Nanobody binder for a MarR family transcriptional regulator from Microbacterium, change by change

The target is a winged helix-turn-helix transcriptional regulator of the MarR family, from Microbacterium; the chain used here may be one domain of it. Proteins of this family bind DNA and control transcription. The binder is a nanobody, a single antibody domain that usually meets its target through three loops, CDR1, CDR2 and CDR3.

Target sequence: MTSDTSSDHDLLFLSENPSWLLTRARHRAHQLVTEHLDAVGARRHHLRVLSVLVEHGPLPQVTIGQLAELDRADLSVAIDELEAEAIVARQPDPADGRRKIVRITDDGRTRVTQIGAALRAAQDELLAPLNLDERESFVAALRKLQP

Starting nanobody sequence: QVQLQESGGGLVQAGGSLRLSCAASERTDDINIFGWFRQGPGKEREFAAAINLIFYKTYYADSVKGRFTISRDNDKNTVYLQMNSLKPDDTAVYYCAAAKVLLAKEYYDGEGYDYWGQGTQVTVSS

Predicted starting complex, target first:
């Protein structure tokens, strides 16, 4: 029970409601990230797969899907696309030849740098209205809201 | 060629705080990883903290977790190490290091870092 006001139809208060403000900010963040990734020819699902591999190193494909929160079809397409560009490579798992281990290649390390620059530019643009202290407070507040 | 400049070291009493800074000499679009290493008297250099600027992921040695915080200044090519609740055992020369990309456990290994600062002395007195 989160609604103390019971003012279900007062749209003026929605514009100042924290959950609505978060929704609008999320939309802006998504738009900026999409624009900057598009400018370097990157896809959002590529970002999800690569972020998992940067953090965890080589992993079975099924594990990447779990960590990246991608369904099997989207994951398969993303990894196929990344492999076709030589950004990642698949190899049989030495412990279980029926499984594939996915890793970032040397070309992939370069690609992560390019994608990283685009993502930083999007984040800088999103956060430009905030001064340094506000940015630190904002991130800290968001972290407290995580389950 | 990237050059790293540390600052903010000094003498502080146990329980106190210091904030170290590491500034890169030029644009760092290719540099996505910053790390802090330290070398205490008679000890080998050891990992303290690192940040991945692409995904804003931070890494800490067990000995500093909860006391040290690494962060970035988005308007400058500067990263910070906020050191709270300092202990005499934290006395060391602190080095900033940087790399283009590091994966997984490479963050903890100094050999993976391509650029190093000159170091700044932190002394924690009783």
């Amino acid at each position: 029970m989160t609604s103390d006001t019971s003012s279900d139809h007062d749209l003026l208060f929605l514009s100042e409601n924290p959950s609505w403000l978060l929704t609008r900010a999320r939309h802006r963040a998504h738009q900026l990230v999409t624009e900057h990734l598009d400018a370097v020819g990157a896809r959002r699902h590529h970002l999800r797969v690569l972020s998992v591999l940067v953090e965890h190193g080589p992993l079975p494909q099924v594990t990447i899907g779990q960590l990246a929160e991608l369904d099997r079809a989207d994951l398969s397409v993303a990894i196929d696309e990344l492999e076709a560009e030589a950004i990642v490579a698949r190899q049989p798992d030495p412990a279980d030849g029926r499984r594939k281990i996915v890793r970032i290649t040397d070309d992939g390390r370069t690609r992560v740098t390019q994608i990283g620059a685009a993502l930083r530019a999007a984040q800088d643009e999103l956060l430009a209205p905030l001064n340094l202290d506000e940015r630190e407070s904002f991130v800290a507040a968001l972290r407290k809201l995580q389950p | 060629q990237v050059q790293l400049q540390e600052s903010g070291g000094g003498l502080v009493q146990a329980g106190g705080s210091l904030r170290l800074s590491c500034a890169a000499s030029e644009r760092t679009d290719d540099i996505n990883i910053f790390g802090w290493f330290r070398q205490g008297p008679g000890k080998e250099r050891e990992f303290a903290a690192a940040i991945n600027l692409i995904f804003y992921k931070t890494y800490y040695a067990d000995s500093v977790k909860g006391r040290f915080t690494i962060s970035r200044d988005n308007d400058k090519n500067t990263v910070y190490l906020q050191m709270n609740s300092l202990k005499p055992d934290d006395t060391a020369v602190y080095y900033c290091a940087a790399a283009k990309v590091l994966l997984a456990k490479e963050y903890y290994d100094g050999e993976g870092y391509d650029y190093w600062g000159q170091g700044t002395q932190v002394t924690v007195s009783s």

Residues are numbered sequentially along each chain as shown, not by an antibody numbering scheme. The structures are computed models, and the verdicts of better or worse reflect only how good each interface is predicted to be; no laboratory measurement supports them.

How does the starting design sit? It lies mainly against target helices, with CDR2 and CDR3 doing most of the work. In CDR2, binder F55 rests on target L47, S51 and V54, binder I54 lies against target V112 and G116, and binder K57 forms a salt bridge with target E55. In CDR3, binder L103 nestles among target V54, I104 and R109, the backbone of binder A104 hydrogen-bonds to the backbone of target V54, and binder E106 pairs its negative charge with target R109. CDR1 adds hydrogen bonds from binder D29 and N32 to target R120. At the edge, framework residues R19 and D75 of the binder form salt bridges with target E136 and R135.

Each round below makes one or more changes to the parent, meaning the best design so far. A change is carried forward only if the new design is predicted to beat that parent.

Round 1. What's the likely effect of K57G + K100E + A104G + Y107R?

Result: Likely a large loss in binding, so the parent stays as it was. K57 is in CDR2, where it holds a salt bridge with target E55. The other three positions are in CDR3: K100 grazes target T113, A104 bonds through its backbone to target V54 and also touches target H56, and Y107 only brushes target V54. With all four changed, the model no longer places the complex dependably, so the new contacts can't be read. One possible reason is charge, since K57G removes a positive charge facing E55 and K100E reverses another. The four changes arrive together, so none can be blamed alone.

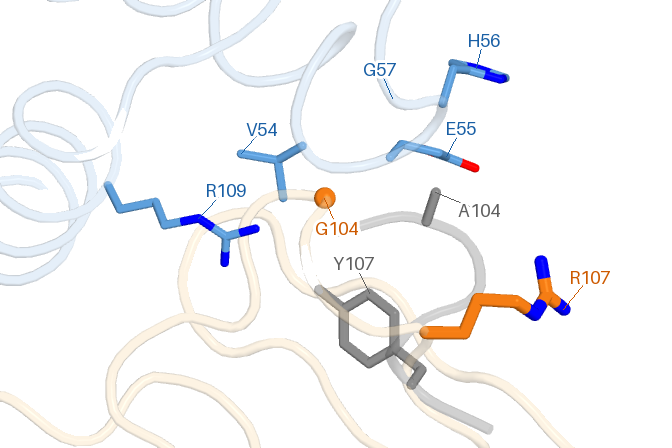
Close-up of A104G and Y107R laid onto the earlier design's pose, with the old side chains gray, the new ones orange and target residues V54, E55, H56, G57 and R109 blue. Dashes in these pictures mark polar contacts in a single prediction; the description keeps to bonds found in a majority of the models.

Round 2. How does T28A change affinity for the target?

Result: It probably leaves it unchanged, and the change is not carried forward. T28 sits in CDR1, at the margin of the interface, where it makes only slight contact with target R120. Alanine makes the same slight contact. The swap removes a small polar group, and the likely reason it matters so little is that the group has almost nothing to do at this interface.

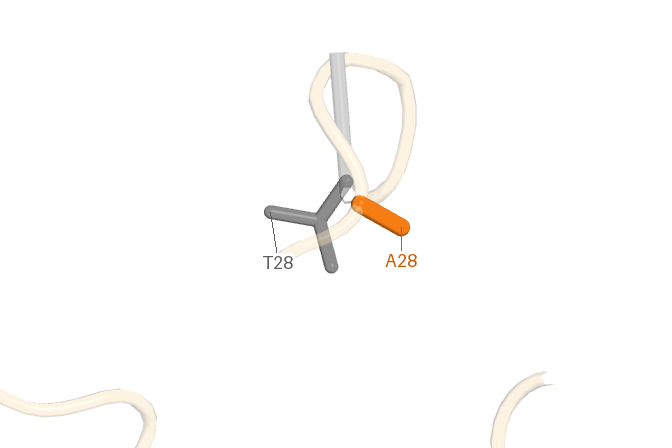
Close-up of T28A, where no target residue is close enough to be drawn.

Round 3. Does A104L weaken the interaction between the binder and the target?

Result: Yes, the interaction is predicted to weaken greatly, and the parent is kept. A104 is in CDR3, where its backbone hydrogen-bonds to the backbone of target V54 and its small side chain rests on target H56. With leucine, the model loses any trustworthy placement. The likely problem is size: leucine is much bulkier than alanine, and this stretch of the loop runs close to the target. This is a single change, so the predicted loss belongs to it.

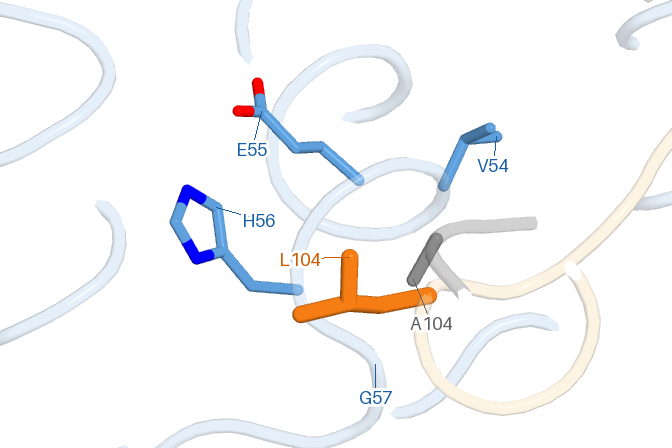
Close-up of A104L, with target residues V54, E55, H56 and G57.

Round 4. What is the expected binding outcome of I54V + F55I + Y59F + Y107F?

Result: Probably greatly diminished binding, so none of the four is kept. I54 and F55 are the hydrophobic pair in CDR2, with I54 against target V112 and G116 and F55 against target L47, S51 and V54. Y59, also in CDR2, and Y107, in CDR3, have only light contact with target E55 and V54 respectively. The changed design has no reliable modelled position. Every replacement is hydrophobic and fairly conservative, so the contacts don't explain so large a loss, and the round can't say which change is responsible.

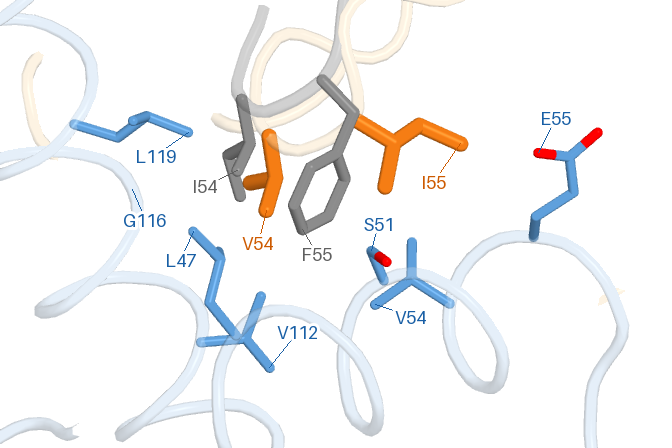
Close-up of I54V and F55I laid onto the earlier design's pose, with target residues L47, S51, V54, E55, V112, G116 and L119.

Round 5. If we make A104G, do we lose affinity?

Result: No, we are predicted to gain it, and G104 becomes part of the new parent. The backbone hydrogen bond between position 104 and target V54 survives, while the alanine side chain's contact with target H56 disappears. Nearby, binder Y59 now lies against target E55, and binder Y107 settles onto target V54. A plausible reason is that glycine, having no side chain, lets its neighbors come closer. That would also fit the poor prediction for the much larger leucine at this position.

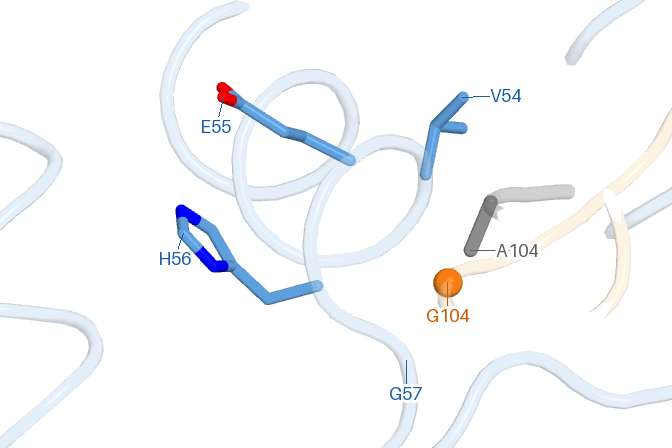
Close-up of A104G, with target residues V54, E55, H56 and G57.

Round 6. What's the likely effect of N32G + F55G + K57H + V101R?

Result: Likely a large loss in binding, and the parent doesn't change. N32, in CDR1, hydrogen-bonds to target R120. F55, in CDR2, covers target L47, L50, S51 and V54, and its neighbor K57 forms the salt bridge with target E55. V101, in CDR3, sits against target R109 and V112. After the changes, no dependable arrangement is modelled. The set probably suffers from losing a large hydrophobic side chain at 55 while placing a positive charge beside the equally positive R109, but the round doesn't separate these effects.

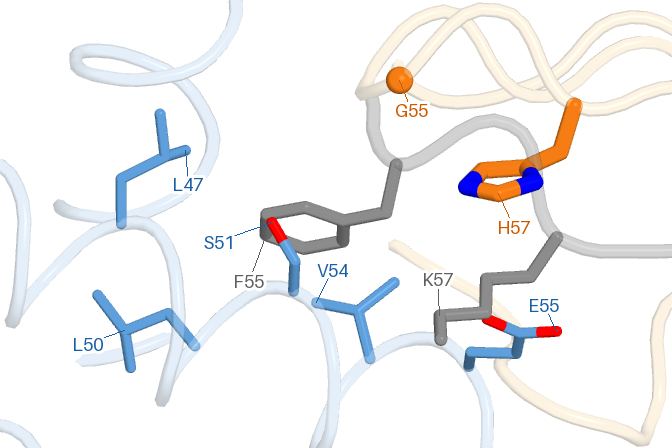
Close-up of F55G and K57H, with target residues L47, L50, S51, V54 and E55.

Round 7. How does K100R change affinity for the target?

Result: It probably leaves it unchanged, so K100 remains. Position 100 is in CDR3 and only skims target T113, whether it holds lysine or arginine. Both side chains are long and positively charged, which probably explains why the swap is neutral. The model also shows new salt bridges in CDR1, from binder R27 to target D124 and from binder D29 to target R120, yet the overall prediction doesn't improve. Extra contacts in a model don't guarantee a better design.

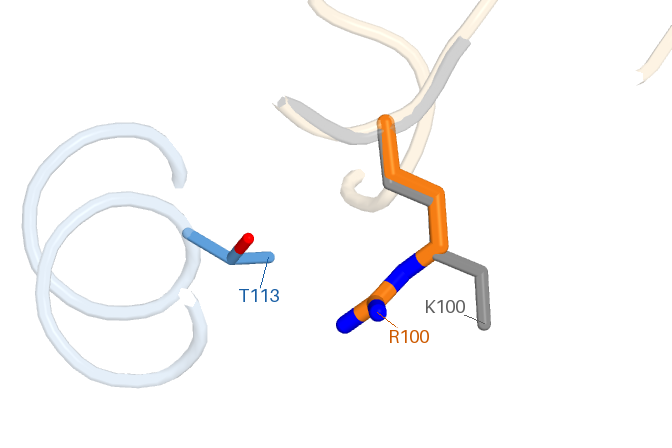
Close-up of K100R, with target residue T113.

Round 8. Does L103R weaken the interaction between the binder and the target?

Result: Yes, a large weakening is predicted, and L103 stays. This CDR3 leucine sits among target V54, I104 and R109, a mostly hydrophobic setting with one positive charge. Once arginine replaces it, the complex can't be placed with confidence. The probable reason is that arginine trades a greasy side chain for a charged one, and that charge matches the one on target R109. As the only change made, it accounts for the predicted loss.

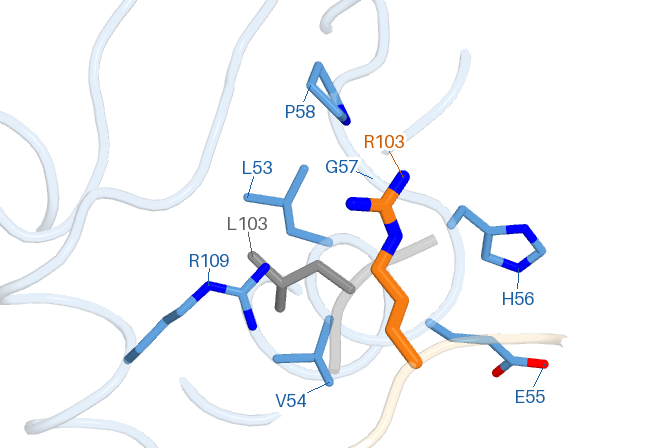
Close-up of L103R, with target residues L53, V54, E55, H56, G57, P58 and R109.

Round 9. What is the expected binding outcome of Y56W + L103I + Y107R + E111S?

Result: Probably improved binding, and all four changes join the parent. In CDR2, Y56 has no lasting contact, while W56 lies against target Q123. In CDR3, I103 keeps the contacts with target V54 and R109 but gives up I104. R107 replaces a tyrosine that rested on target V54; its side chain hydrogen-bonds to the backbone of target V54 and E55 and forms a salt bridge with E55. Position 111 has no steady contact before or after. Binder Y59 also gains a hydrogen bond to target E55. Opposite charges at R107 and E55 are a likely contributor, though the round doesn't isolate any one change.

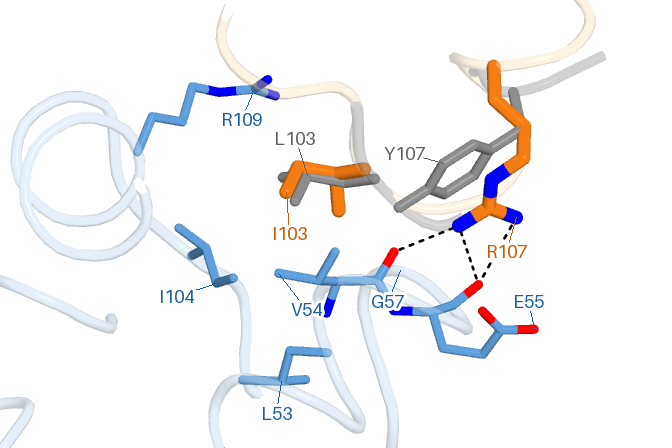
Close-up of L103I and Y107R, with target residues L53, V54, E55, G57, I104 and R109.

Round 10. If we make F55I, do we lose affinity?

Result: No, affinity is predicted to hold, with no gain either, so F55 stays. In the parent this CDR2 phenylalanine covers target L47, S51 and V54. Isoleucine lets go of L47, keeps S51 and V54, and reaches target E55. The likely reason for the even result is that isoleucine is still a sizeable hydrophobic side chain on a largely hydrophobic patch. An aromatic ring seems useful here but not essential.

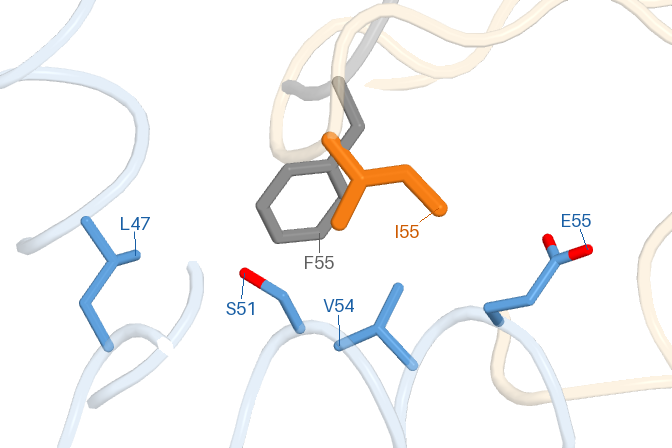
Close-up of F55I, with target residues L47, S51, V54 and E55.

Round 11. What's the likely effect of K57Q?

Result: Likely no real change, and K57 is retained. In the current parent, this CDR2 lysine makes only marginal contact with target E55, and glutamine does the same. Glutamine is polar but uncharged, so the positive charge at 57 appears dispensable in this setting. One possible reason is that binder R107 now supplies a positive charge to the same glutamate.

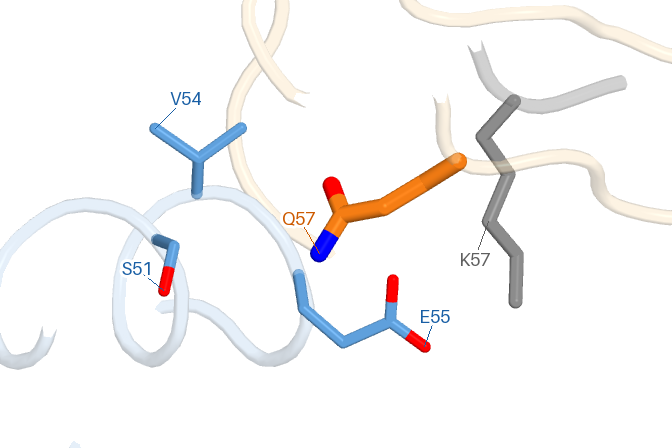
Close-up of K57Q, with target residues S51, V54 and E55.

Round 12. How does I54L change affinity for the target?

Result: It probably leaves it unchanged, so the parent keeps I54. This CDR2 residue rests on target V112 and G116; leucine holds on to G116 but loses V112. Isoleucine and leucine are equally hydrophobic for practical purposes and the same size, differing only in branching, which probably explains why the prediction barely moves.

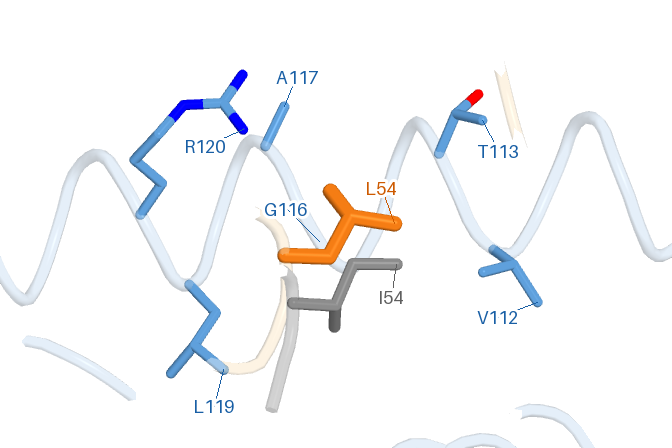
Close-up of I54L, with target residues V112, T113, G116, A117, L119 and R120.

Round 13. Does D29T + W56Y + K57Q + K100R weaken the interaction between the binder and the target?

Result: No, the interaction is predicted to be essentially unaffected, and the parent stands. In CDR1, position 29 hydrogen-bonds to target R120 through its own backbone, and T29 keeps that bond. In CDR2, W56 lies against target Q123 where Y56 only grazes it, while Q57 makes fuller contact with target E55 than K57 does. R100, in CDR3, keeps the same faint touch on target T113. The likely reason is that these swaps leave the main contacts in place, although small effects could be cancelling each other.

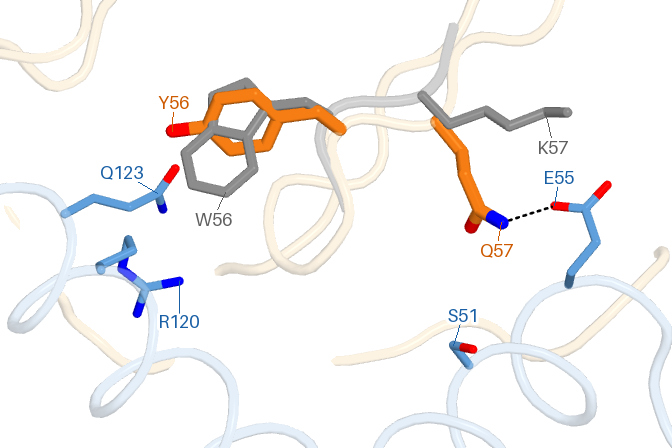
Close-up of W56Y and K57Q, with target residues S51, E55, R120 and Q123.

Round 14. What is the expected binding outcome of K57G + K100E + I103P + S111E?

Result: Probably greatly diminished binding, so the parent is unchanged. I103 is the most engaged of the four, resting on target V54 and R109 from CDR3. K57 in CDR2 and K100 in CDR3 make slight contact with target E55 and T113, and S111 makes none that lasts. The changed design has no believable modelled placement. Proline is rigid and may distort the loop at 103, but that is only one candidate. K57G and K100E also appear together in round 1, again with a large predicted loss, and neither has been tested alone.

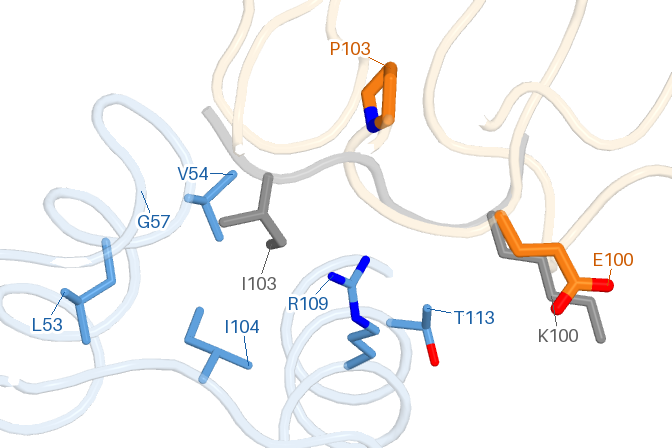
Close-up of K100E and I103P laid onto the earlier design's pose, with target residues L53, V54, G57, I104, R109 and T113.

Round 15. If we make N52E, do we lose affinity?

Result: No, we are predicted to gain it, and E52 enters the parent. Position 52 is in CDR2. Asparagine there only skims target V54, while the longer glutamate rests firmly against it, and binder F55 adds contact with target L50. There are costs: W56 leaves target Q123, Y59 loses its hydrogen bond to target E55, and R107 loses its salt bridge with E55. Extra reach is a plausible part of the gain, but the contacts don't fully explain why the balance comes out favorable.

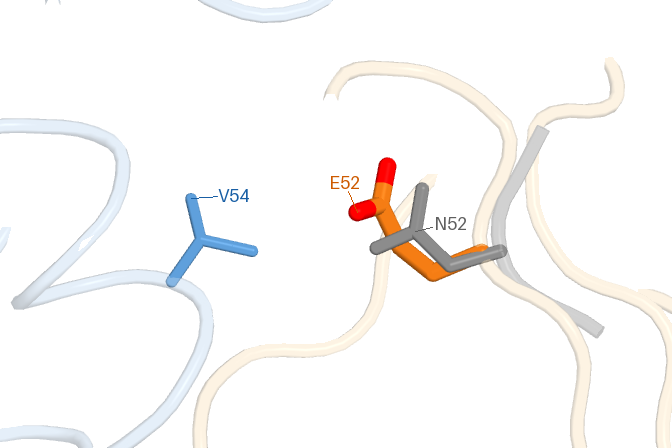
Close-up of N52E, with target residue V54.

Round 16. What's the likely effect of D29Y + N32E + L102S + G104L?

Result: Likely a large loss in binding, and nothing is carried forward. In CDR1, D29 makes light contact with target T113 and R120, and N32 hydrogen-bonds to R120. In CDR3, L102 grazes target V54 and R109, and G104 holds the backbone hydrogen bond with V54. The model can't settle on a position for the changed design. Leucine's bulk at 104 is the leading suspect, because A104L alone brings a large predicted loss in round 3. The other three changes could still contribute.

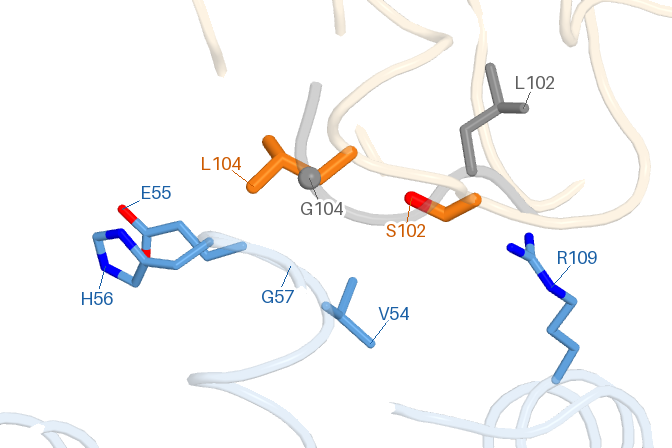
Close-up of L102S and G104L laid onto the earlier design's pose, with target residues V54, E55, H56, G57 and R109.

Round 17. How does T28S change affinity for the target?

Result: It probably leaves it unchanged, and T28 stays. This CDR1 residue has no steady contact with the target in the current parent, and serine has none either. The two side chains are small and carry the same polar group, so a neutral prediction is unsurprising.

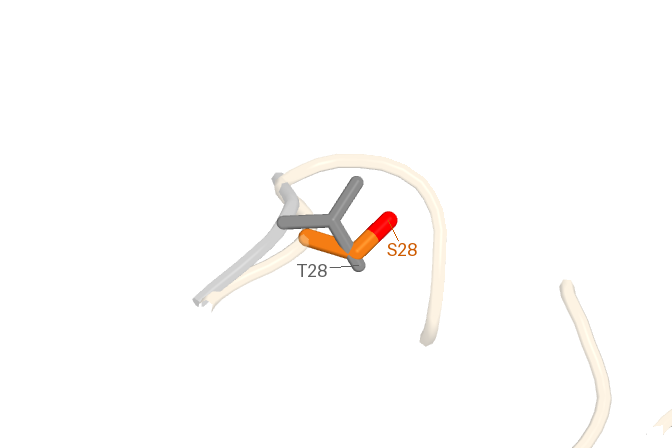
Close-up of T28S, where no target residue is close enough to be drawn.

Round 18. Does I54T weaken the interaction between the binder and the target?

Result: No, the interaction is predicted to be essentially unaffected, and the parent keeps I54. The CDR2 isoleucine rests on target V112 and G116. Threonine keeps both, adds target I115, and hydrogen-bonds through its side chain to the backbone of V112. Elsewhere, binder D29 meets target A117, and the backbone of binder V101 hydrogen-bonds to target R109. A likely reason for the even result is that the new polar contact offsets the loss of hydrophobic surface.

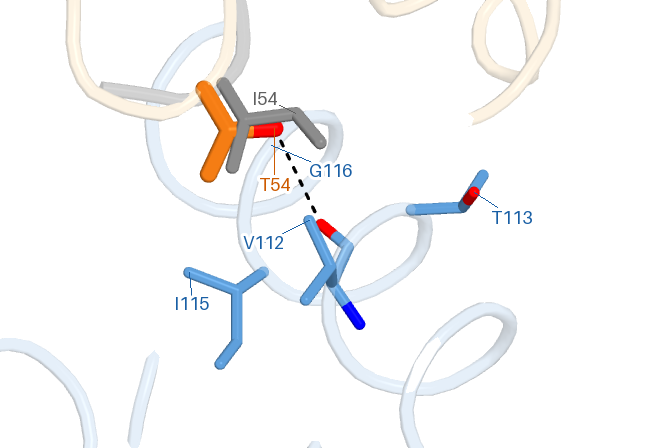
Close-up of I54T, with target residues V112, T113, I115 and G116.

The best design is therefore the parent left standing after round 18. It differs from the start by N52E, Y56W, L103I, A104G, Y107R and E111S, and it is predicted to bind far better than the starting nanobody.

Final nanobody sequence: QVQLQESGGGLVQAGGSLRLSCAASERTDDINIFGWFRQGPGKEREFAAAIELIFWKTYYADSVKGRFTISRDNDKNTVYLQMNSLKPDDTAVYYCAAAKVLIGKERYDGSGYDYWGQGTQVTVSS

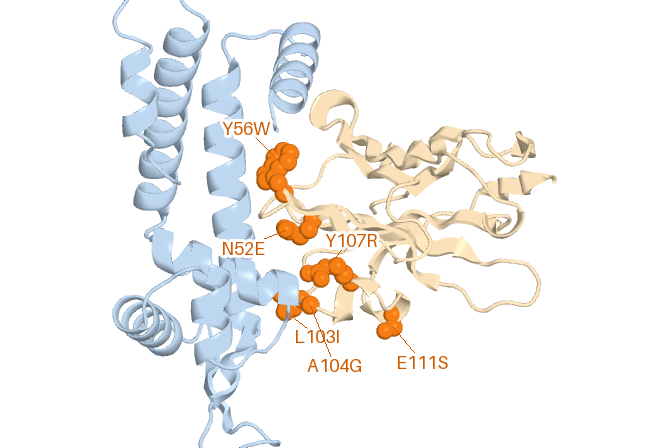
The whole final complex, with the target pale blue, the binder pale orange and the side chains that differ from the start shown as orange spheres.

What does this target want from a binder? The predictions favor a close fit around target V54, with hydrophobic contacts on either side and well-placed charges at the rim.

In CDR3, position 104 should be tiny. Glycine is predicted to beat alanine, and leucine does badly alone. Position 103 needs a hydrophobic side chain: leucine and isoleucine both appear in good designs, arginine is predicted to be very harmful, and proline is suspect, though tested only in a group. V101 rests on target R109 and V112, and arginine there appears only in a losing group. E106 suits the positive charge of R109, though it was never varied. R107 can hydrogen-bond to the backbone of V54 and E55; it arrived in one winning group and one losing group, so its own value is unproven.

In CDR2, glutamate at 52 is favored on its own evidence. Position 54 accepts isoleucine, leucine or threonine, and position 55 accepts phenylalanine or isoleucine. Position 57 tolerates lysine or glutamine, while glycine there appears only in losing groups.

At the edges, N32 offers a hydrogen bond to target R120, and its replacements appear only in losing groups. Position 29 can bond through its backbone, so threonine is tolerated. Position 28 matters little. Position 100 accepts lysine or arginine, while glutamate has appeared only in losing groups.

The clearest things to avoid are bulk at 104 and positive charge at 103, since each is predicted to be costly by itself.